User: The target is the protein-export protein SecB from Gammaproteobacteria.

Target sequence: MAEQETSPGTGDGLDTSVKTQLAIKRVYVKDVSFEVPLGVEAFTRQWQPRVNQDIATEVHKLTDDQYEVVLKITISVQEEDQVVCLVEVQQAGIFLVESADPESLAKILNTQCPAILFPYARELIDNLAVRGTFPALMLPPVNFEAIFEQALVEQGENPGGSQQSQTLN

Starting nanobody, numbered sequentially along the chain: QVQLQESGGGLVQPGGSLRLSCIASGRILIRADMGWFRQVPGKERTFVSGISGRDGSTYYVNSVKGRFTISRDRAKNTVYLQMNSLKPEDTAVYYCAAKDTFFDKDYWGQGTQVTVSS

This is the structural model for those sequences.
Amino acid sequence: MAEQETSPGTGDGLDTSVKTQLAIKRVYVKDVSFEVPLGVEAFTRQWQPRVNQDIATEVHKLTDDQYEVVLKITISVQEEDQVVCLVEVQQAGIFLVESADPESLAKILNTQCPAILFPYARELIDNLAVRGTFPALMLPPVNFEAIFEQALVEQGENPGGSQQSQTLN
Amino acid sequence: QVQLQESGGGLVQPGGSLRLSCIASGRILIRADMGWFRQVPGKERTFVSGISGRDGSTYYVNSVKGRFTISRDRAKNTVYLQMNSLKPEDTAVYYCAAKDTFFDKDYWGQGTQVTVSS
Repeated sequence: MAEQETSPGTGDGLDTSVKTQLAIKRVYVKDVSFEVPLGVEAFTRQWQPRVNQDIATEVHKLTDDQYEVVLKITISVQEEDQVVCLVEVQQAGIFLVESADPESLAKILNTQCPAILFPYARELIDNLAVRGTFPALMLPPVNFEAIFEQALVEQGENPGGSQQSQTLN
Repeated sequence: QVQLQESGGGLVQPGGSLRLSCIASGRILIRADMGWFRQVPGKERTFVSGISGRDGSTYYVNSVKGRFTISRDRAKNTVYLQMNSLKPEDTAVYYCAAKDTFFDKDYWGQGTQVTVSS
């Protein structure tokens, strides 16, 4: 269990700074699937795939200051418009976020928290690909802040989660 | 971004057959629940057939059981509806639909006309 920083407050009562604390309580996999829809034909093909990544973050409040953040990732690998393999992961964590105003809370839960979860999900996805005898995908880092900012621009229906699709190679 | 494209509709005589296809683009939906709905002008869209993304279980409204067969080619991200022993009451616009439970989104195609008449 890691503690991040102590408050820089002065102690004289005029300090209006808000000290936000983020703690990781648990990191776990909620759900995972790995499929090879092409079957054995996948192994007769030259490896030149088109890789697509779809990412979304969901946040569930548990108690006053505790939140479950679920990072949902779908990786699809296609060749000639056929699905070679598909990986779906729900990588979750329980986070304690103290002393955050609502705007800071939403930002932490939708940027810092999924950024913490992503390396765990990336490792799992690579493991599954290799166990299917495919090359490790080595997913690049994700800019969760950019995803969150884009979701805020599009907000008019559902705040608190975001989704992004991209083609990798 | 995700688009469902139906094809295979047309005009057929009673007792004939048609095969509808629905291909998804923009995102792979092989784990989504997918199905077919139909709409007669002036009426609401109604369920025809579905296939579960989770276990491949198939479902049919009573009026089409034994005549229609839903299937899926997961590698091609495509769902089919084989329609046999067609009746005039099957005349409708047929819509492909997908329920993506992973991202909690629903998608609809633009529809394909099926007309059964002498």

Model: All structures and binding effects here are model predictions, so experiments might show something different.

User: What's the verdict on R27Y, in the nanobody's CDR1?

Model: Unfavourable, with weaker predicted binding. R27 forms a salt bridge with the target's D54, rests against it, and hydrogen bonds to target T74. Tyrosine lacks the charge for that bridge, a likely cause, though the variant's placement on SecB is too uncertain to tell. The starting design remains the baseline.

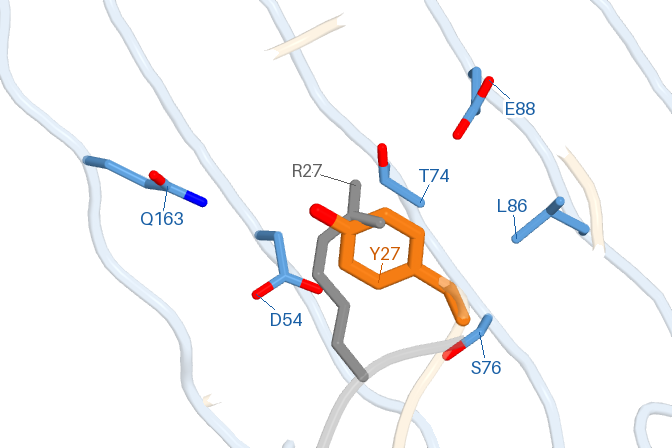
R27Y laid onto the earlier design's pose near target D54 and T74, with the old side chain gray, the new one orange and target residues blue. The close-ups each come from a single predicted structure, whose polar contacts are dashed; the text counts only contacts that most of the models share.

User: Would the R31E variant, also in CDR1, bind better or worse than the baseline?

Model: Much worse, by prediction. The binder's R31 makes a salt bridge with target E88, hydrogen bonds to S33, and lies against E35 and L86. No reliable binding position emerges for the variant, but a glutamate would probably be repelled by this acidic patch. R31 stays.

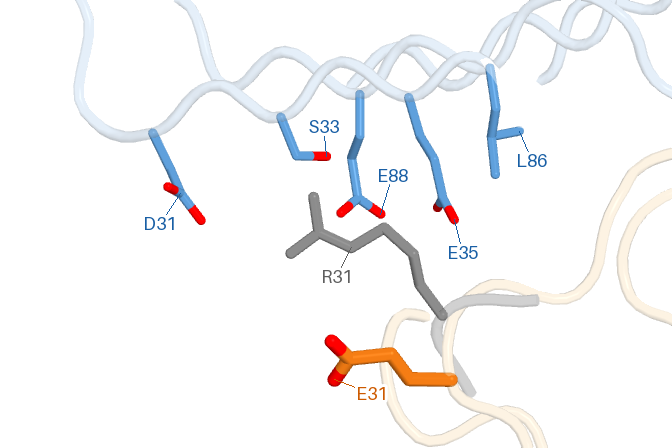
R31E, with target D31, S33, E35, L86 and E88.

User: Say whether R31G hurts or helps binding.

Model: It is predicted to hurt badly, and again the complex is uncertain. Glycine brings no negative charge, so repulsion alone cannot explain both results. Losing arginine's own salt bridge, hydrogen bond and packing is probably costly in itself, and R31 is kept.

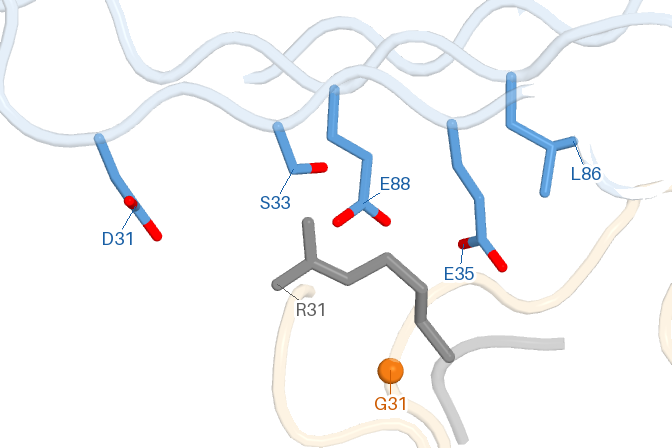
R31G, with target S33, E35, L86 and E88.

User: What's the verdict on I30E, next door?

Model: Very unfavourable, with far weaker computed binding. I30 sits against the target's nonpolar P37 and L86. The variant has no dependable placement, but a carboxylate plausibly suits neither that greasy surface nor nearby target E35. The baseline stands.

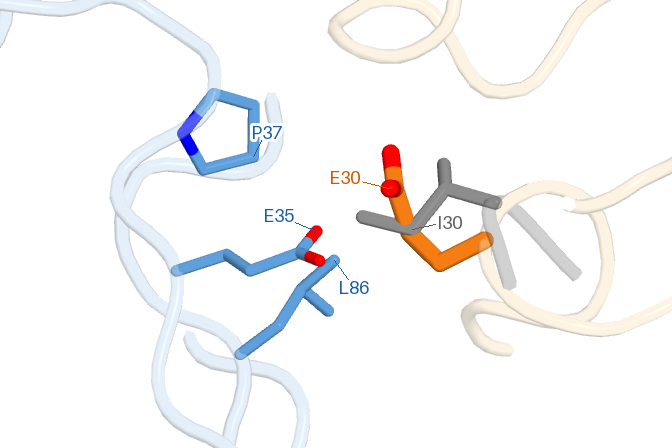
I30E, with target E35, P37 and L86.

User: Would I28P, in the same loop, bind better or worse?

Model: Better than the baseline, in the model. Isoleucine lies against target S76, Q78, V83 and L86, while proline here keeps only S76 and V83. The contacts don't explain the gain; proline may instead hold CDR1 in a suitable shape by restricting its backbone. This variant becomes the baseline.

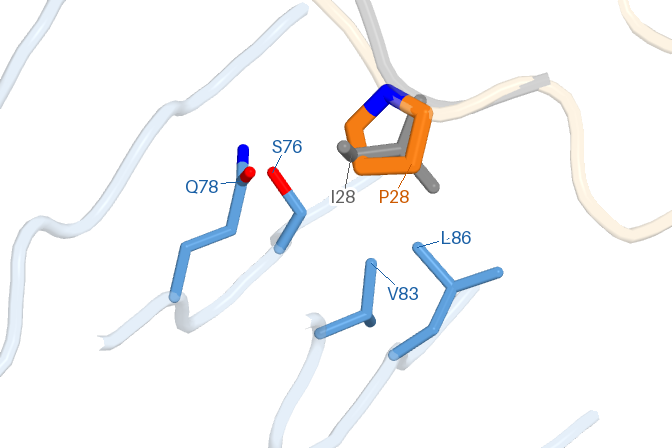
I28P, with target S76, Q78, V83 and L86.

User: Does F102Q, in CDR3, hurt or help?

Model: It is expected to help. Phenylalanine packs against target K72, I73, E88, V89 and Q90, and makes a backbone hydrogen bond to K72. Glutamine keeps that bond and the E88 contact, and adds hydrogen bonds to T74, Q90 and the backbones of I73 and V89. Its amide seems to satisfy polar groups on these strands that a ring can only cover.

Elsewhere, binder R31 gains a salt bridge with target D31 while leaving E35 and L86, and binder F103 reaches target I55. Q102 joins P28 in the baseline.

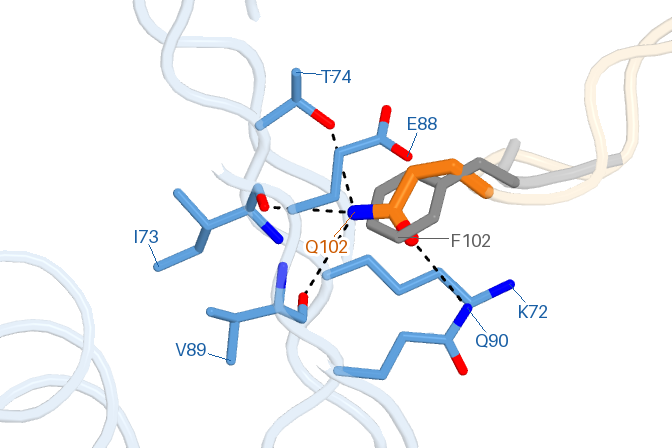
F102Q, with target K72, I73, T74, E88, V89 and Q90.

User: What's the verdict on Q102N?

Model: Strongly unfavourable, with much weaker predicted binding. Asparagine retains the contacts with target K72, T74, E88 and Q90 but loses the hydrogen bonds to the I73 and V89 backbones. One carbon shorter, it apparently cannot reach them, and it lacks phenylalanine's broad packing surface. Added contacts from binder R27 and R31 don't compensate, so Q102 stays.

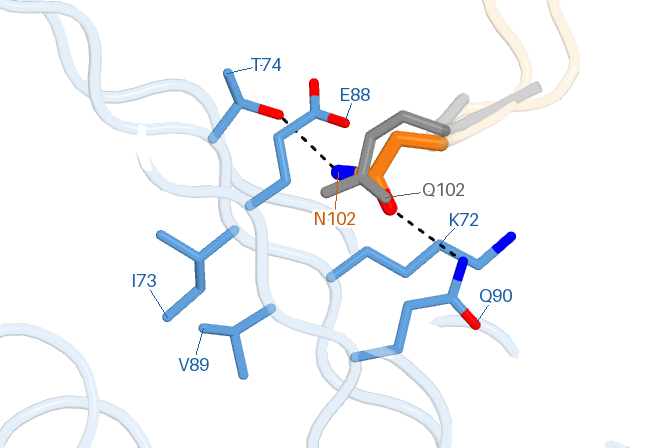
Q102N, with target K72, I73, T74, V89 and Q90.

User: Would the P28N variant bind better or worse?

Model: Far worse, according to the prediction. In the current baseline, proline rests on target S76, Q78, V83 and L86, whereas asparagine makes no lasting contact. Binder R31 gains contacts, but R27 stops packing against target T74. A polar side chain seems poorly matched to the valine and leucine here, and P28 remains.

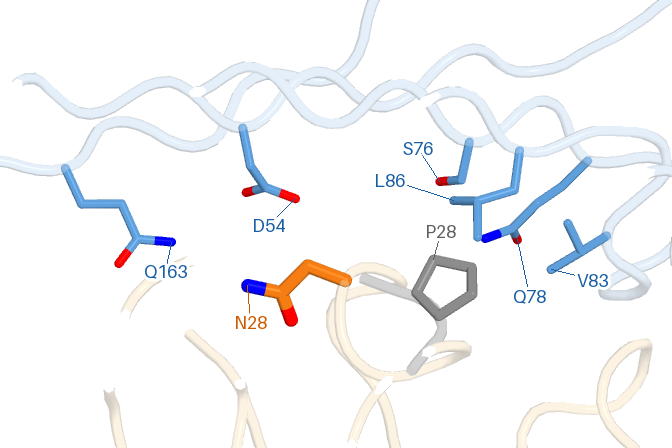
P28N, with target S76, Q78, V83 and L86.

User: Say whether P28Y hurts or helps.

Model: It hurts the modelled binding severely. Tyrosine touches target Q78 and V83 and hydrogen bonds to the backbone of D81, but gives up S76 and L86. Binder R27 and R31 each gain a contact, while R27 loses its packing on target T74 and the framework's A75 leaves target P37. The ring may be too bulky for a spot that accepts proline or isoleucine. The baseline keeps P28.

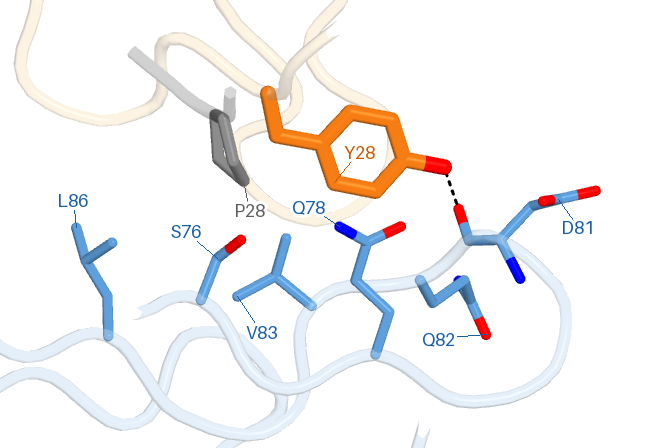
P28Y, with target S76, Q78, D81, V83 and L86.

User: What's the verdict on F103L, in CDR3?

Model: Unfavourable: predicted binding weakens. The phenylalanine spreads across target D54, I55, A56, K72, T74 and Q163, while leucine only grazes A56, E58, K72 and Q163. Binder R27 and Q102 each pick up an interaction, and P28 loses target Q78. Being hydrophobic is apparently insufficient without the ring's breadth, so F103 stays.

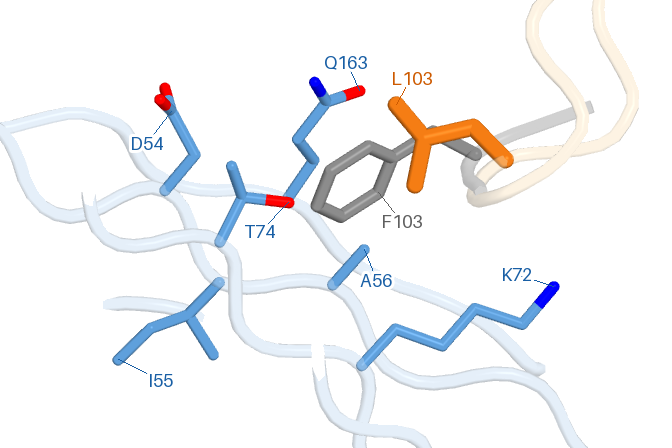
F103L, with target D54, I55, A56, K72, T74 and Q163.

User: Would I30L bind better or worse than the baseline?

Model: Better, as computed. Both side chains pack against target P37 and L86, but leucine trades V83 for E35, and binder R27 gains a salt bridge with target E88. Leucine keeps the nonpolar character that glutamate lacks, and branching farther from the backbone may give it a better fit. L30 is carried forward.

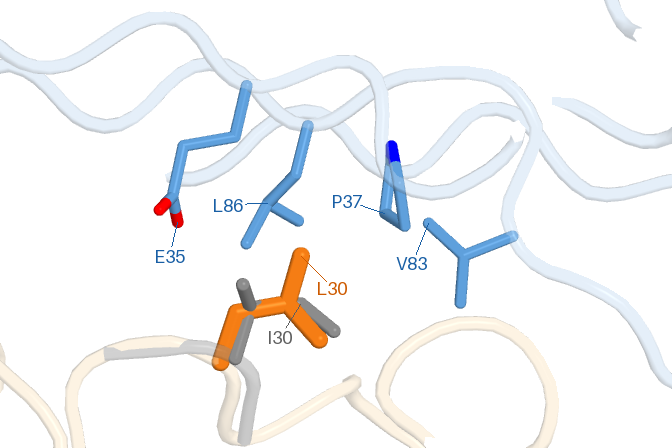
I30L, with target E35, P37, V83 and L86.

User: With L30 in place, does Q102F hurt or help?

Model: The prediction is that it hurts. The ring restores the earlier packing and keeps the backbone bond to target K72, but forfeits the hydrogen bonds to I73, T74, V89 and Q90. Binder R27 also loses its bridge to target E88, and F103 loses I55. Glutamine's advantage thus holds with either residue at 30, and it stays.

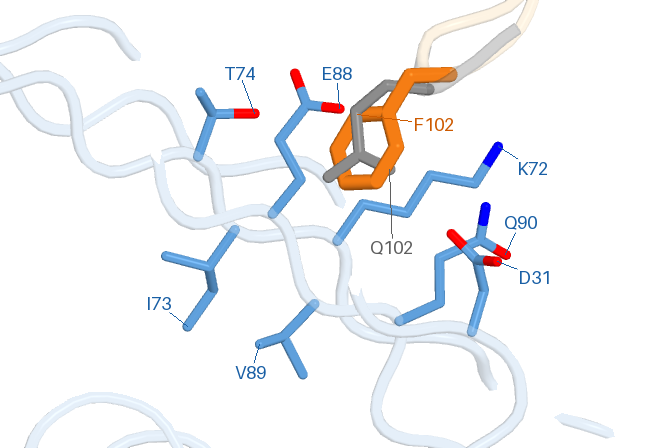
Q102F, with target K72, I73, T74, E88, V89 and Q90.

User: What's the verdict on G26T, in CDR1?

Model: Neutral. Predicted binding is essentially unchanged. Glycine only brushes target Q78, and threonine does the same, which suggests a position at the rim of the interface. The baseline keeps G26.

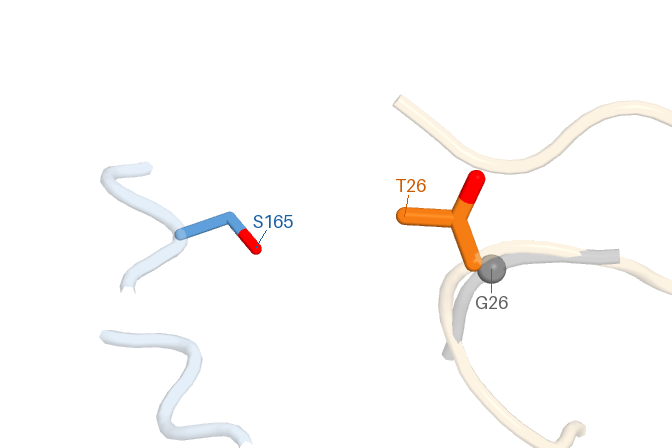
G26T, with target S165.

User: Would G26N bind better or worse?

Model: Neither; the model puts it about level with the baseline. Asparagine loses even the faint touch on target Q78, so that contact probably matters little. G26 remains.

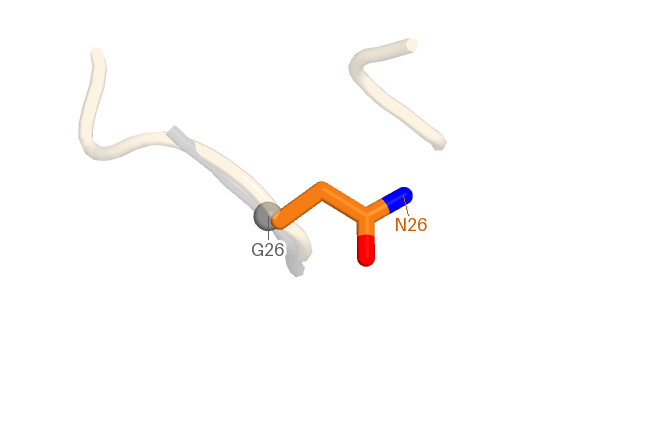
G26N, with no target residue close enough to be drawn.

User: Say whether F103V hurts or helps.

Model: It is expected to hurt greatly. Valine loses the ring's packing on target D54, I55, A56 and T74 and just skims K72 and Q163. Binder D104 also loses a salt bridge with target K72. The fall from phenylalanine to leucine to valine suggests that this surface needs a large side chain, so F103 is retained.

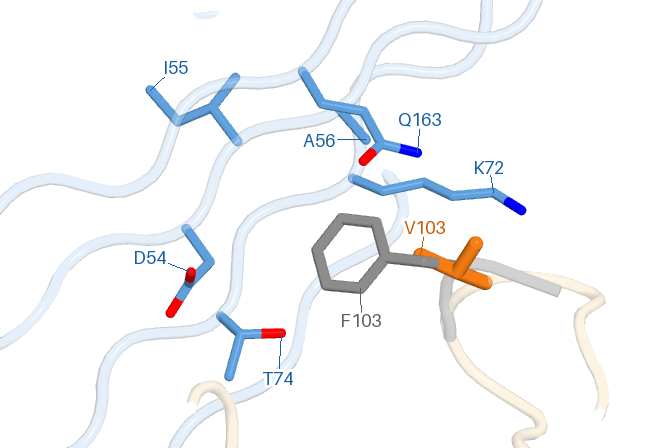
F103V, with target D54, I55, A56, K72, T74 and Q163.

User: What's the verdict on Y107R, in CDR3?

Model: Unfavourable, with weaker computed binding. Neither residue holds a steady contact with SecB. Binder D100 is no longer close to the like-charged target E88, which should if anything help, so the contacts leave this result unexplained. Y107 stays.

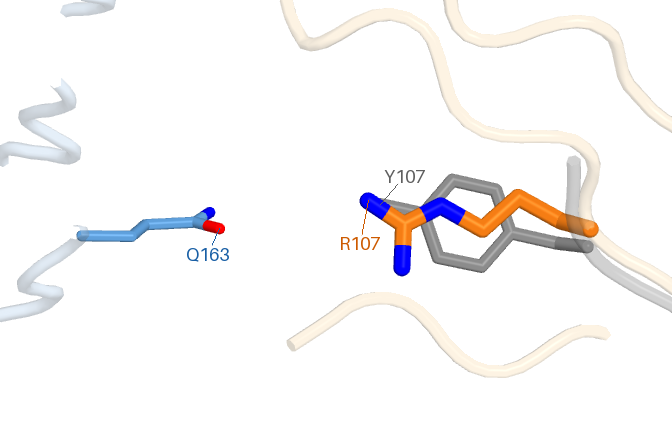
Y107R, with target Q163.

User: Which design is best overall?

Model: The one carrying I28P, I30L and F102Q. It is predicted to bind far better than the starting nanobody, with a confidently modelled interface.

Final sequence: QVQLQESGGGLVQPGGSLRLSCIASGRPLLRADMGWFRQVPGKERTFVSGISGRDGSTYYVNSVKGRFTISRDRAKNTVYLQMNSLKPEDTAVYYCAAKDTQFDKDYWGQGTQVTVSS

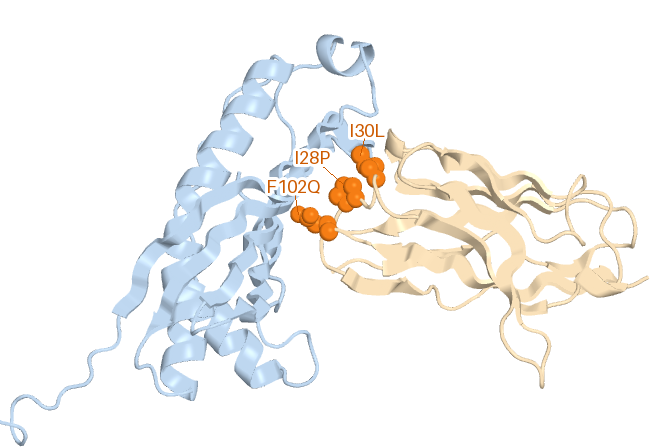
The whole final complex, with SecB pale blue, the nanobody pale orange and the side chains that differ from the start as orange spheres.

User: What does this target want from a binder?

Model: In CDR1, the predictions favour arginine at 27 and 31, facing SecB's acidic D31, D54 and E88. Between them they favour compact nonpolar residues: proline at 28 against target V83 and L86, and leucine at 30 against P37 and L86. In CDR3, they favour glutamine at 102, long enough to hydrogen bond to the target's strand backbones, and a broad phenylalanine ring at 103.

The framework also makes contacts, untested by any variant: binder R74 pairs with target E35, and A75 forms a backbone hydrogen bond with target V83. Binder position 26 tolerates threonine or asparagine without predicted gain.

The predictions argue against removing either CDR1 arginine, placing glutamate at 30 or 31, using asparagine or tyrosine at 28, shortening the side chain at 102 or 103, and putting arginine at 107.